# Binding a surface of loops and aromatic rings on a Cellvibrionales phosphohydrolase

This site on a metal dependent phosphohydrolase from Cellvibrionales poses a mixed chemical problem. Tyrosine and tryptophan rings sit beside loops that offer backbone groups, serine hydroxyls and an aspartate. A binder has to cover the nonpolar surfaces without leaving buried polar groups short of partners.

Target sequence: MQHLAAKDIMKNGVLFAYEGWSIKYLGEFFRKHKITGAPVVASDHTLVGAVSVTDVFNFENADREHKLAKLKDYYQEAYALDFHAKDLENWSLSAEESCTVHQIMNPEVISVAPEVTVKEVCRTMVANGIHRVFVEKDGQVAGVISSSDILSLIAES

The starting design is a helical minibinder of 80 residues: MKNIKKFIKLLEELFKKFGGYLPEILRENFYKNIKMLEEGKNEKGSVYRLKMIAAHAYFRYFEETGSPDDFDLLMRIWRM

The predicted pose of the binder on its target:
């Protein structure tokens, strides 16, 4: 167990979301693939964040005023556009289609190098209070490790 | 940016194909940022914004049509 590295136990073929996807499409993606979260990548596949069904749920169930405020913030951050909420109301018909994964993602990605030991993976999970960690190589997602994966290995060892 | 003229050419190609999937305010913002690059102003900020506008246009097209065509064009823009 302690001589195993993250690359030895990680699951490959991780489904990821692009940061430029609409929030509506992200919700459809989660339902289609029956997954509850994904790493988020830039258009060049650089790992830039993580997103979950909770993030989609919170956005989709926010009231109209909250969604408009998020849209304003997104346009300011992404495009340096600064305009009044009144202007946003005139074309805010599709906030879920106008706002992107980038806006709701957690940009502070917790990842480990492929060579770290399983013990270090566990330490990372505990230290950050998380149950899933990405394995990152050269800025790209190489795999994912869940606490359940580690528990299963222990149960069968 | 190593080659601003090539970057602008790729962006204009993408915008010709997919700019119709953008809300009007972002189409106006595209032209504004292209002009700023041509004038040598705020290069880093305008490059970032143009990449974001390109991704927005492309992914709205992708979401509506289901077609992955021209994703390589977007990737080349992002890598510049």
């Amino acid at each position: 167990m302690q001589h195993l590295a993250a690359k030895d136990i990680m699951k490959n073929g991780v489904l990821f979301a692009y940061e430029g996807w609409s929030i509506k499409y992200l919700g459809e993606f989660f339902r289609k693939h029956k997954i509850t979260g994904a790493p988020v990548v830039a258009s060049d596949h650089t790992l830039v964040g993580a997103v979950s069904v909770t993030d989609v749920f919170n956005f989709e169930n926010a009231d109209r005023e909250h969604k408009l405020a998020k849209l304003k913030d997104y346009y300011q951050e992404a495009y340096a556009l600064d305009f009044h909420a009144k202007d946003l109301e005139n074309w805010s018909l599709s906030a879920e289609e106008s706002c992107t994964v980038h806006q709701i993602m957690n940009p502070e990605v917790i990842s480990v190098a492929p060579e770290v030991t399983v013990k270090e993976v566990c330490r990372t999970m505990v230290a950050n209070g998380i149950h899933r960690v990405f394995v990152e190589k050269d800025g790209q997602v190489a795999g994912v490790i869940s606490s359940s994966d580690i528990l299963s290995l222990i149960a069968e060892s | 940016m190593k080659n601003i003229k090539k970057f602008i050419k790729l962006l204009e190609e993408l915008f010709k194909k997919f700019g119709g999937y953008l809300p009007e305010i972002l189409r106006e913002n595209f032209y504004k940022n292209i002009k700023m690059l041509e004038e040598g102003k705020n290069e880093k900020g305008s490059v970032y914004r143009l990449k974001m506008i390109a991704a927005h246009a492309y992914f709205r097209y992708f979401e509506e049509t289901g077609s992955p065509d021209d994703f390589d064009l977007l990737m080349r823009i992002w890598r510049m």

All structures and binding outcomes here come from computation rather than measurement. Each design makes one replacement in the template, the best design up to that point.

## The central helix and its flanks

The first design carries F59Q. Phe59, on binder helix 3, lies against the target's Tyr18, Gly20 and Trp21. The replacement is predicted to be highly unfavorable for binding, and the variant cannot be placed reliably on the target. Glutamine probably lacks the broad nonpolar face that this aromatic patch needs.

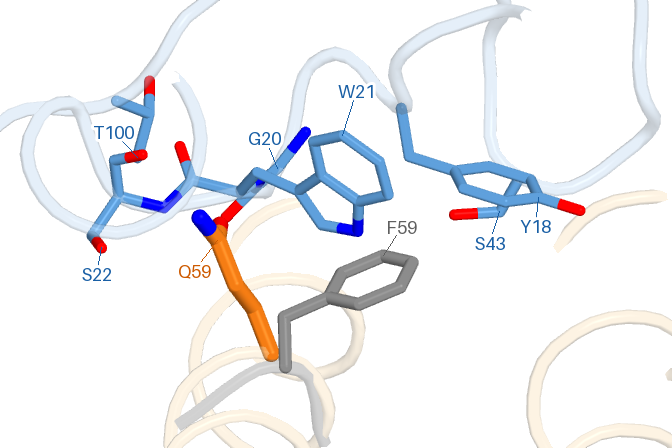
F59Q near the target's Tyr18, Gly20 and Trp21, with the old side chain in gray, the new one in orange and target residues in blue. Throughout, dashed lines are the polar contacts of just the one model drawn; the description keeps to bonds found in a majority of the models.

R49H replaces a helix 3 arginine that touches the target's Tyr79 and Ala80. The predicted affinity trails that of the template by a wide margin, with no dependable bound structure. A short, rigid imidazole may fit poorly where arginine can bend along the surface.

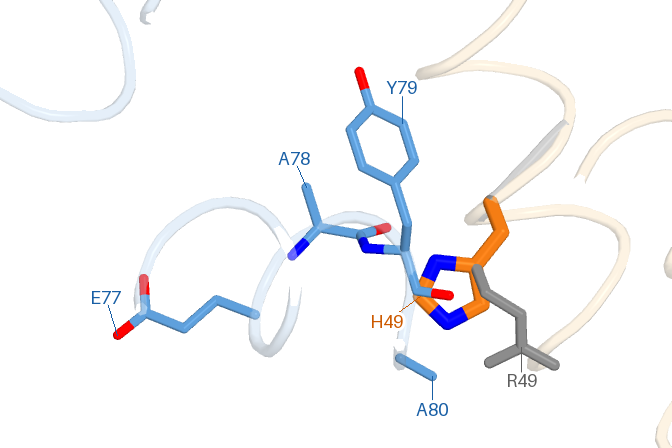
R49H beside the target's Tyr79 and Ala80.

On binder helix 4, W78L replaces a tryptophan that covers the target's Ala42, Ser43 and Asp44. This variant is predicted to bind far less avidly than the template, and its position on the target is uncertain. Leucine is hydrophobic too, but is presumably too small to span the loop as an indole does.

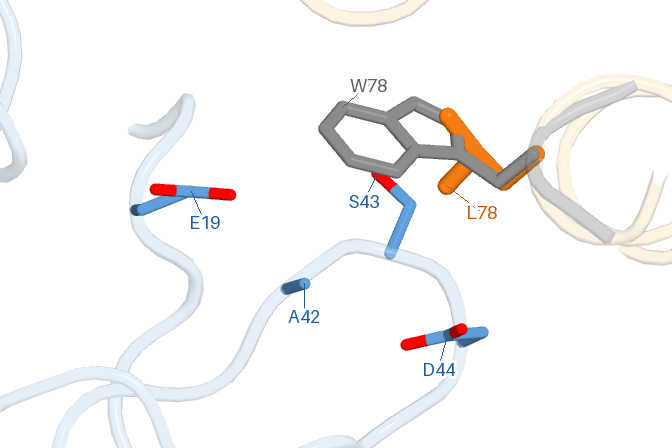
W78L at the target's Ala42, Ser43 and Asp44.

P23L changes a binder loop proline that only grazes the target's Tyr75. Modelling suggests much poorer binding and yields no trustworthy complex. So light a contact does not explain the loss. Proline's restricted backbone may help to position helix 2, which follows it.

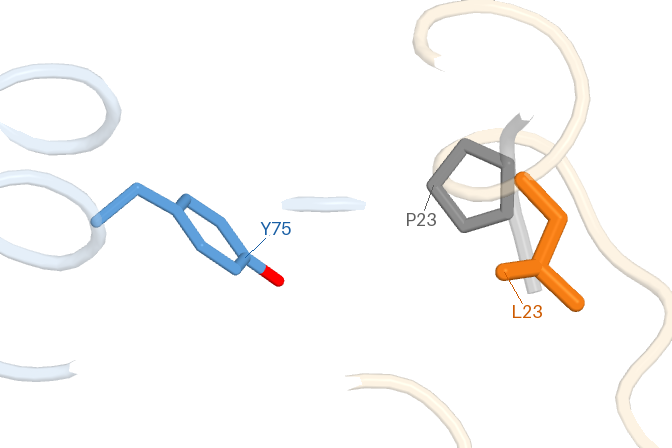
P23L near the target's Tyr75.

R60I removes a helix 3 arginine that hydrogen bonds to the backbone of the target's Gly20. Predicted affinity falls steeply, and no clear binding mode emerges. Isoleucine has no side-chain donor, so the likely cost is a backbone carbonyl left without its partner.

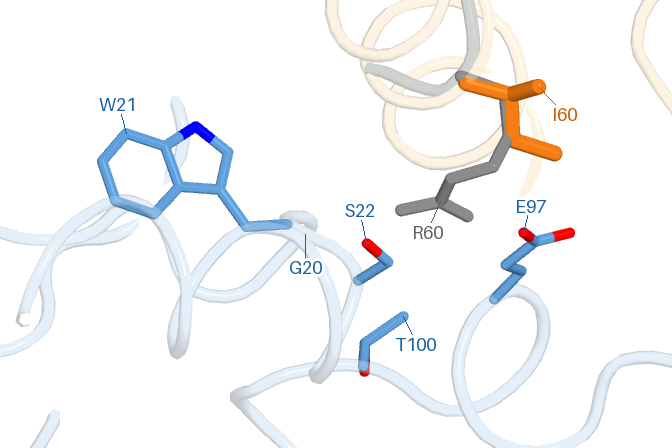
R60I near the target's Gly20, Trp21 and Ser22.

## The Asp44 loop and the outer contacts

M75Y replaces a methionine on binder helix 4 that rests against the target's Asp44. The replacement is predicted to be favorable for binding, and this design becomes the template. The tyrosine keeps the Asp44 contact and also reaches the target's His45. Its ring probably covers more of the loop, while its hydroxyl is compatible with the polar surroundings.

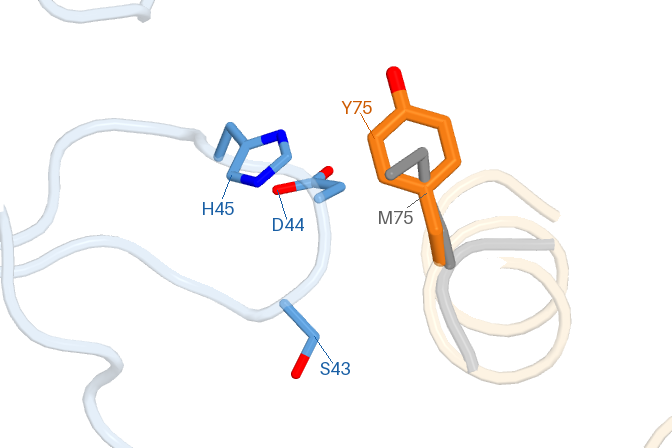
M75Y beside the target's Asp44 and His45.

Y48I changes a helix 3 tyrosine that contacts the target's Ala78. The computed affinity falls far short of the template's, and the bound arrangement is unresolved. Isoleucine may lack the reach to meet Ala78, and its branching near the backbone may suit the helix less well.

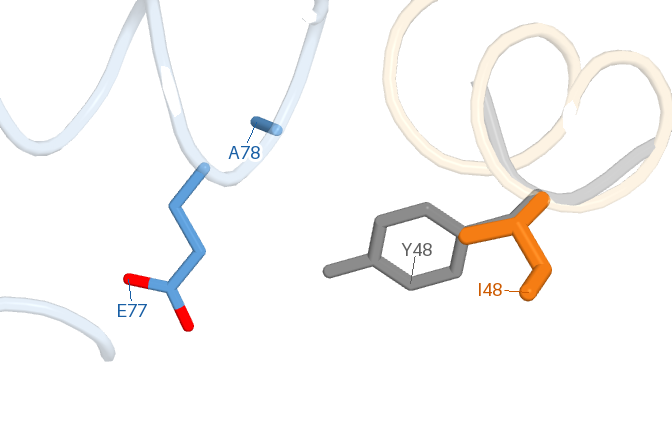
Y48I near the target's Glu77 and Ala78.

E63K reverses a charge on binder helix 3. Glu63 hydrogen bonds to both the backbone and the side chain of the target's Ser22, and lies against that residue and Tyr25. The variant is expected to bind much less avidly than the template, and it has no reliable placement. A carboxylate can accept hydrogen bonds from a backbone NH and a hydroxyl together, which lysine's amine cannot do. The target's nearby Lys24 may also repel the new charge.

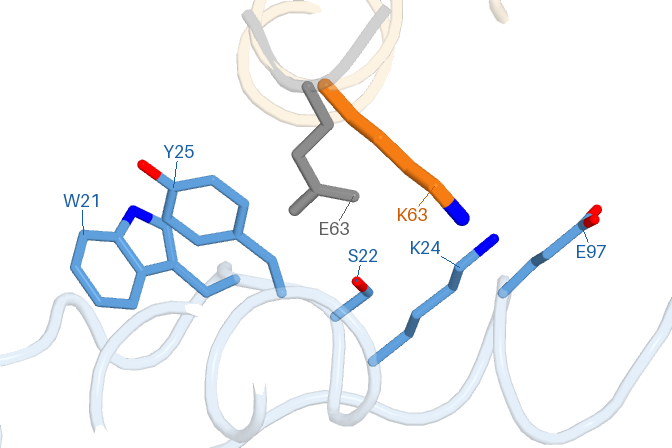
E63K near the target's Ser22, Lys24 and Tyr25.

F62Y adds a hydroxyl to a helix 3 ring that contacts the target's Tyr25. The calculation suggests far poorer binding, with no convincing complex. The original contact does not explain such sensitivity, though the hydroxyl may be crowded or buried without a partner.

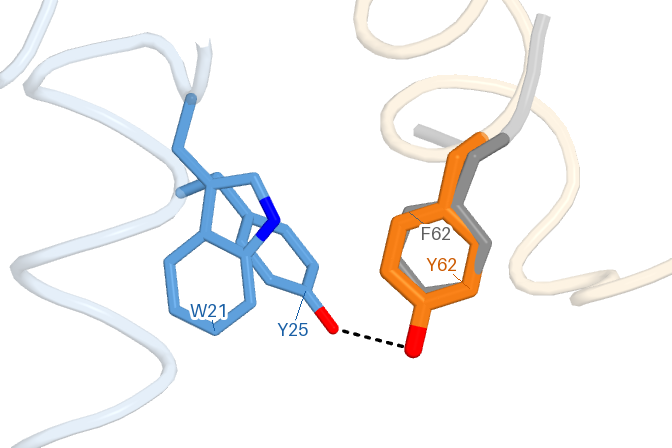
F62Y beside the target's Trp21 and Tyr25.

I25E replaces an isoleucine on binder helix 2 that nestles among the target's Leu81, Phe83 and Trp91. Modelled affinity drops sharply, and the binder's location becomes uncertain. The likely cause is the cost of stripping water from a carboxylate in a hydrophobic cluster.

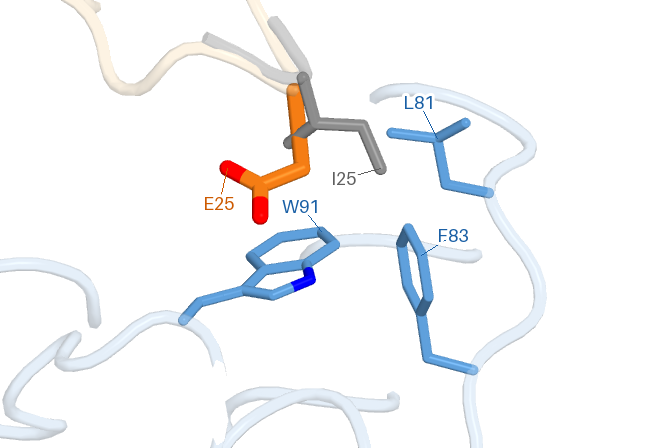
I25E among the target's Leu81, Phe83 and Trp91.

## Around Tyr79 and Ser43

M52R replaces a helix 3 methionine that, in the current template, touches the target's Ala78 and Tyr79. The prediction is favorable for binding, so Arg52 joins Tyr75 in the template. The arginine keeps both contacts, and the binder's Arg60 gains a hydrogen bond to the backbone of the target's Glu97. Arginine's long aliphatic stem can plausibly stand in for methionine. Since its own partners are unchanged, the benefit may come from a small shift in how the helix sits.

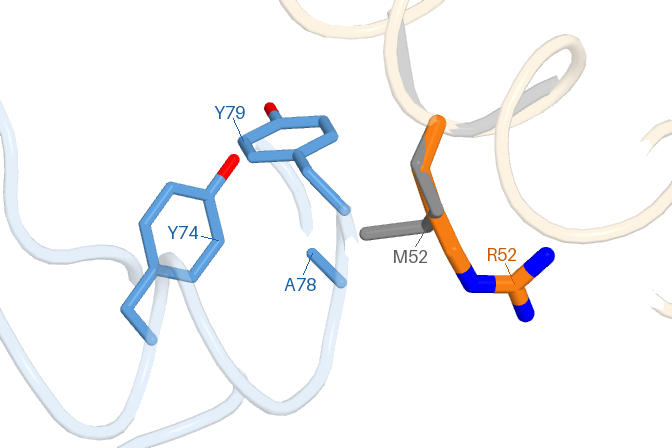
M52R beside the target's Ala78 and Tyr79.

L26R changes a helix 2 leucine that lies against the target's Tyr75 and Tyr79. The predicted affinity is far below that of the template. In the modelled complex, the arginine hydrogen bonds to the backbone of the target's Tyr74 and touches Tyr74, Tyr75 and Ala78, but leaves Tyr79.

Its neighbors rearrange as well. The binder's Ile25, Arg49 and His56 gain contacts with the target's Tyr75, Ala78 and Tyr74, respectively, while Asn29 loses Leu81, Tyr48 loses Ala78 and Arg49 loses Ala80. The new hydrogen bond apparently cannot repay the disturbance to a nonpolar fit.

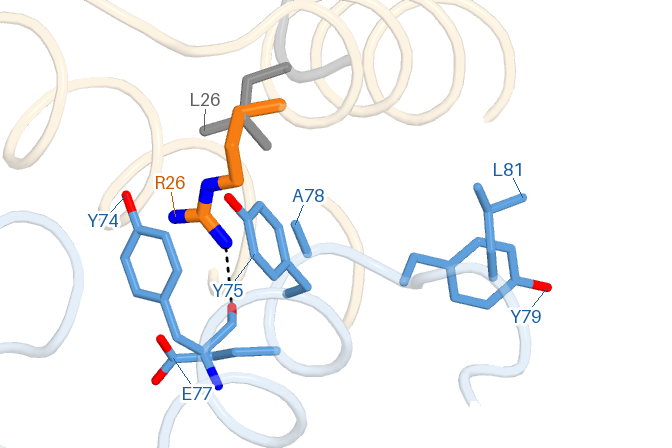
L26R among the target's Tyr74, Tyr75, Ala78 and Tyr79.

A55Q lengthens a helix 3 alanine that just brushes the target's Ser43. This variant is predicted to bind more avidly than the template, and it takes over that role. The glutamine hydrogen bonds to Ser43 and rests against the target's Gly20. Elsewhere, the binder's Arg52 gains a backbone hydrogen bond to Tyr79, and His56 switches its hydrogen bond from Tyr79 to Tyr74. Glutamine probably fills spare room between two target loops while satisfying a polar group, although the changes around Tyr79 may contribute.

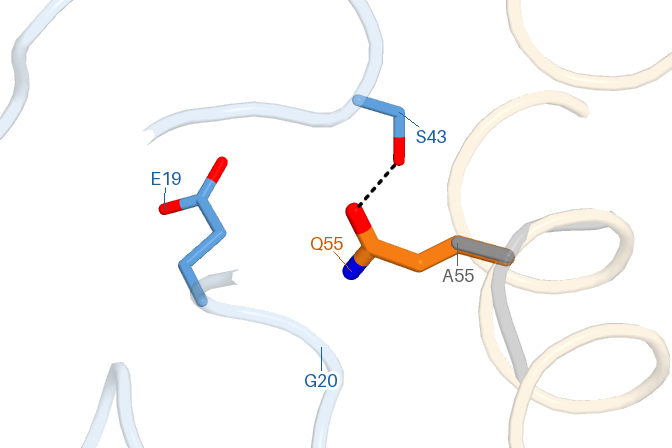
A55Q near the target's Gly20 and Ser43.

## The Trp21 patch and the Tyr79 edge

F59V replaces the binder's Phe59, which still contacts the target's Tyr18, Gly20 and Trp21. Modelling suggests much poorer binding, and no well-defined complex results. Valine is nonpolar but probably too short to bridge these residues.

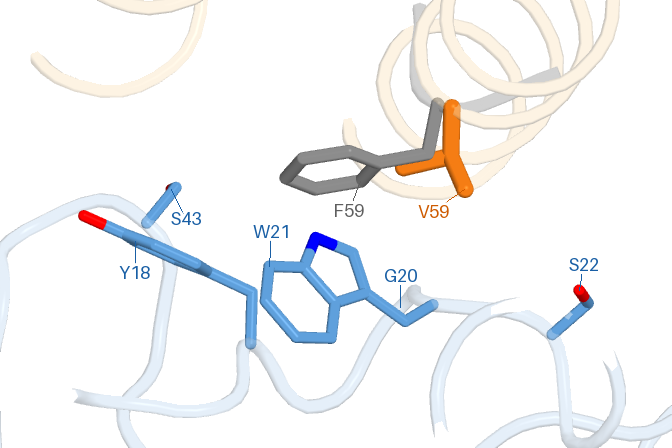
F59V at the target's Tyr18, Gly20 and Trp21.

F59L puts leucine in place of the same ring, against the same target residues. Predicted affinity falls heavily, again without a credible bound structure. Taken with glutamine and valine, this suggests that the patch needs a large, flat aromatic face and that hydrophobicity alone is insufficient.

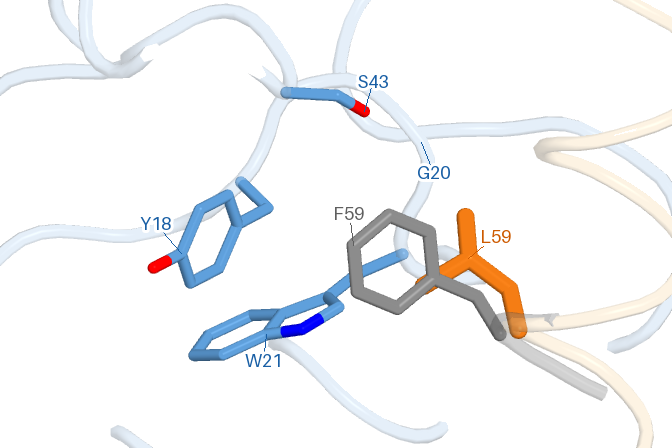
F59L facing the target's Tyr18, Gly20 and Trp21.

R49D makes an acid of the binder's Arg49, which in this template touches only the target's Tyr79. The replacement is predicted to be unfavorable for binding, plainly so but less severely than R49H was in the starting design. Aspartate keeps the Tyr79 contact, so the contacts do not account for the decline. Both aspartate and histidine lack arginine's length and dependable positive charge, and either property could matter.

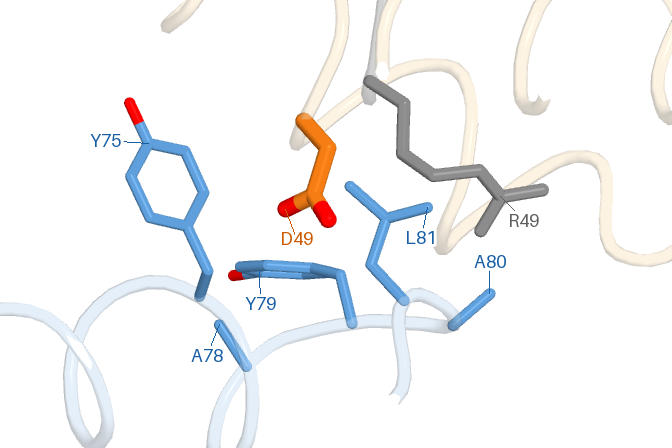
R49D near the target's Ala78, Tyr79 and Ala80.

## The interface as a whole

The best design carries M52R, A55Q and M75Y. It is predicted to bind far better than the starting design, and its interface is modelled with confidence.

Final sequence: MKNIKKFIKLLEELFKKFGGYLPEILRENFYKNIKMLEEGKNEKGSVYRLKRIAQHAYFRYFEETGSPDDFDLLYRIWRM

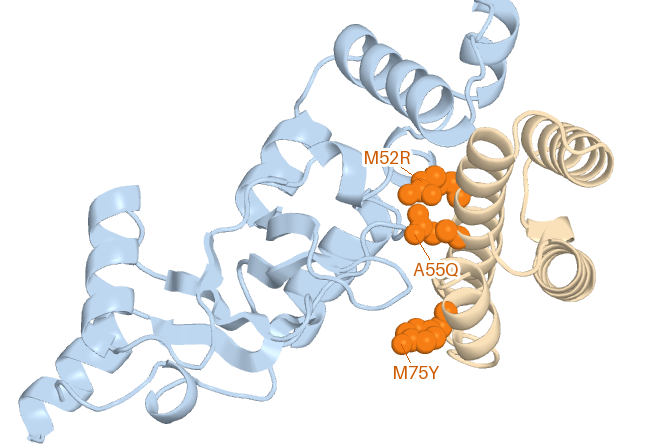
The final complex, with the target in pale blue, the binder in pale orange and the side chains that differ from the start as orange spheres.

The predictions favor large rings over the target's loops: binder Phe59 on Tyr18, Gly20 and Trp21, binder Trp78 across Ala42 to Asp44, and binder Tyr75 on Asp44 and His45. They also favor keeping the binder's Phe62 against Tyr25 and its Tyr48 against Ala78. On helix 2, they favor nonpolar side chains, with Ile25 meeting the target's Leu81 and Trp91 and Leu26 meeting Tyr75 and Tyr79. The binder's Pro23, just before this helix, is worth retaining.

The preferred polar residues have specific partners. The binder's Glu63 pairs with the target's Ser22, Gln55 with Ser43, and Arg60 with the backbone of Gly20, Glu97 and Ser98. Beside the target's Tyr79, arginine is preferred at binder positions 49 and 52.

The predictions argue against trading the rings at binder positions 48, 59 and 78 for smaller side chains, adding a hydroxyl at 62, or putting charge at 25 or 26. They also disfavor shortening Arg49 or giving up the hydrogen bonds at 60 and 63. The modelled gains all come from replacing methionine or alanine with a larger, more polar side chain that preserves or extends the existing contact.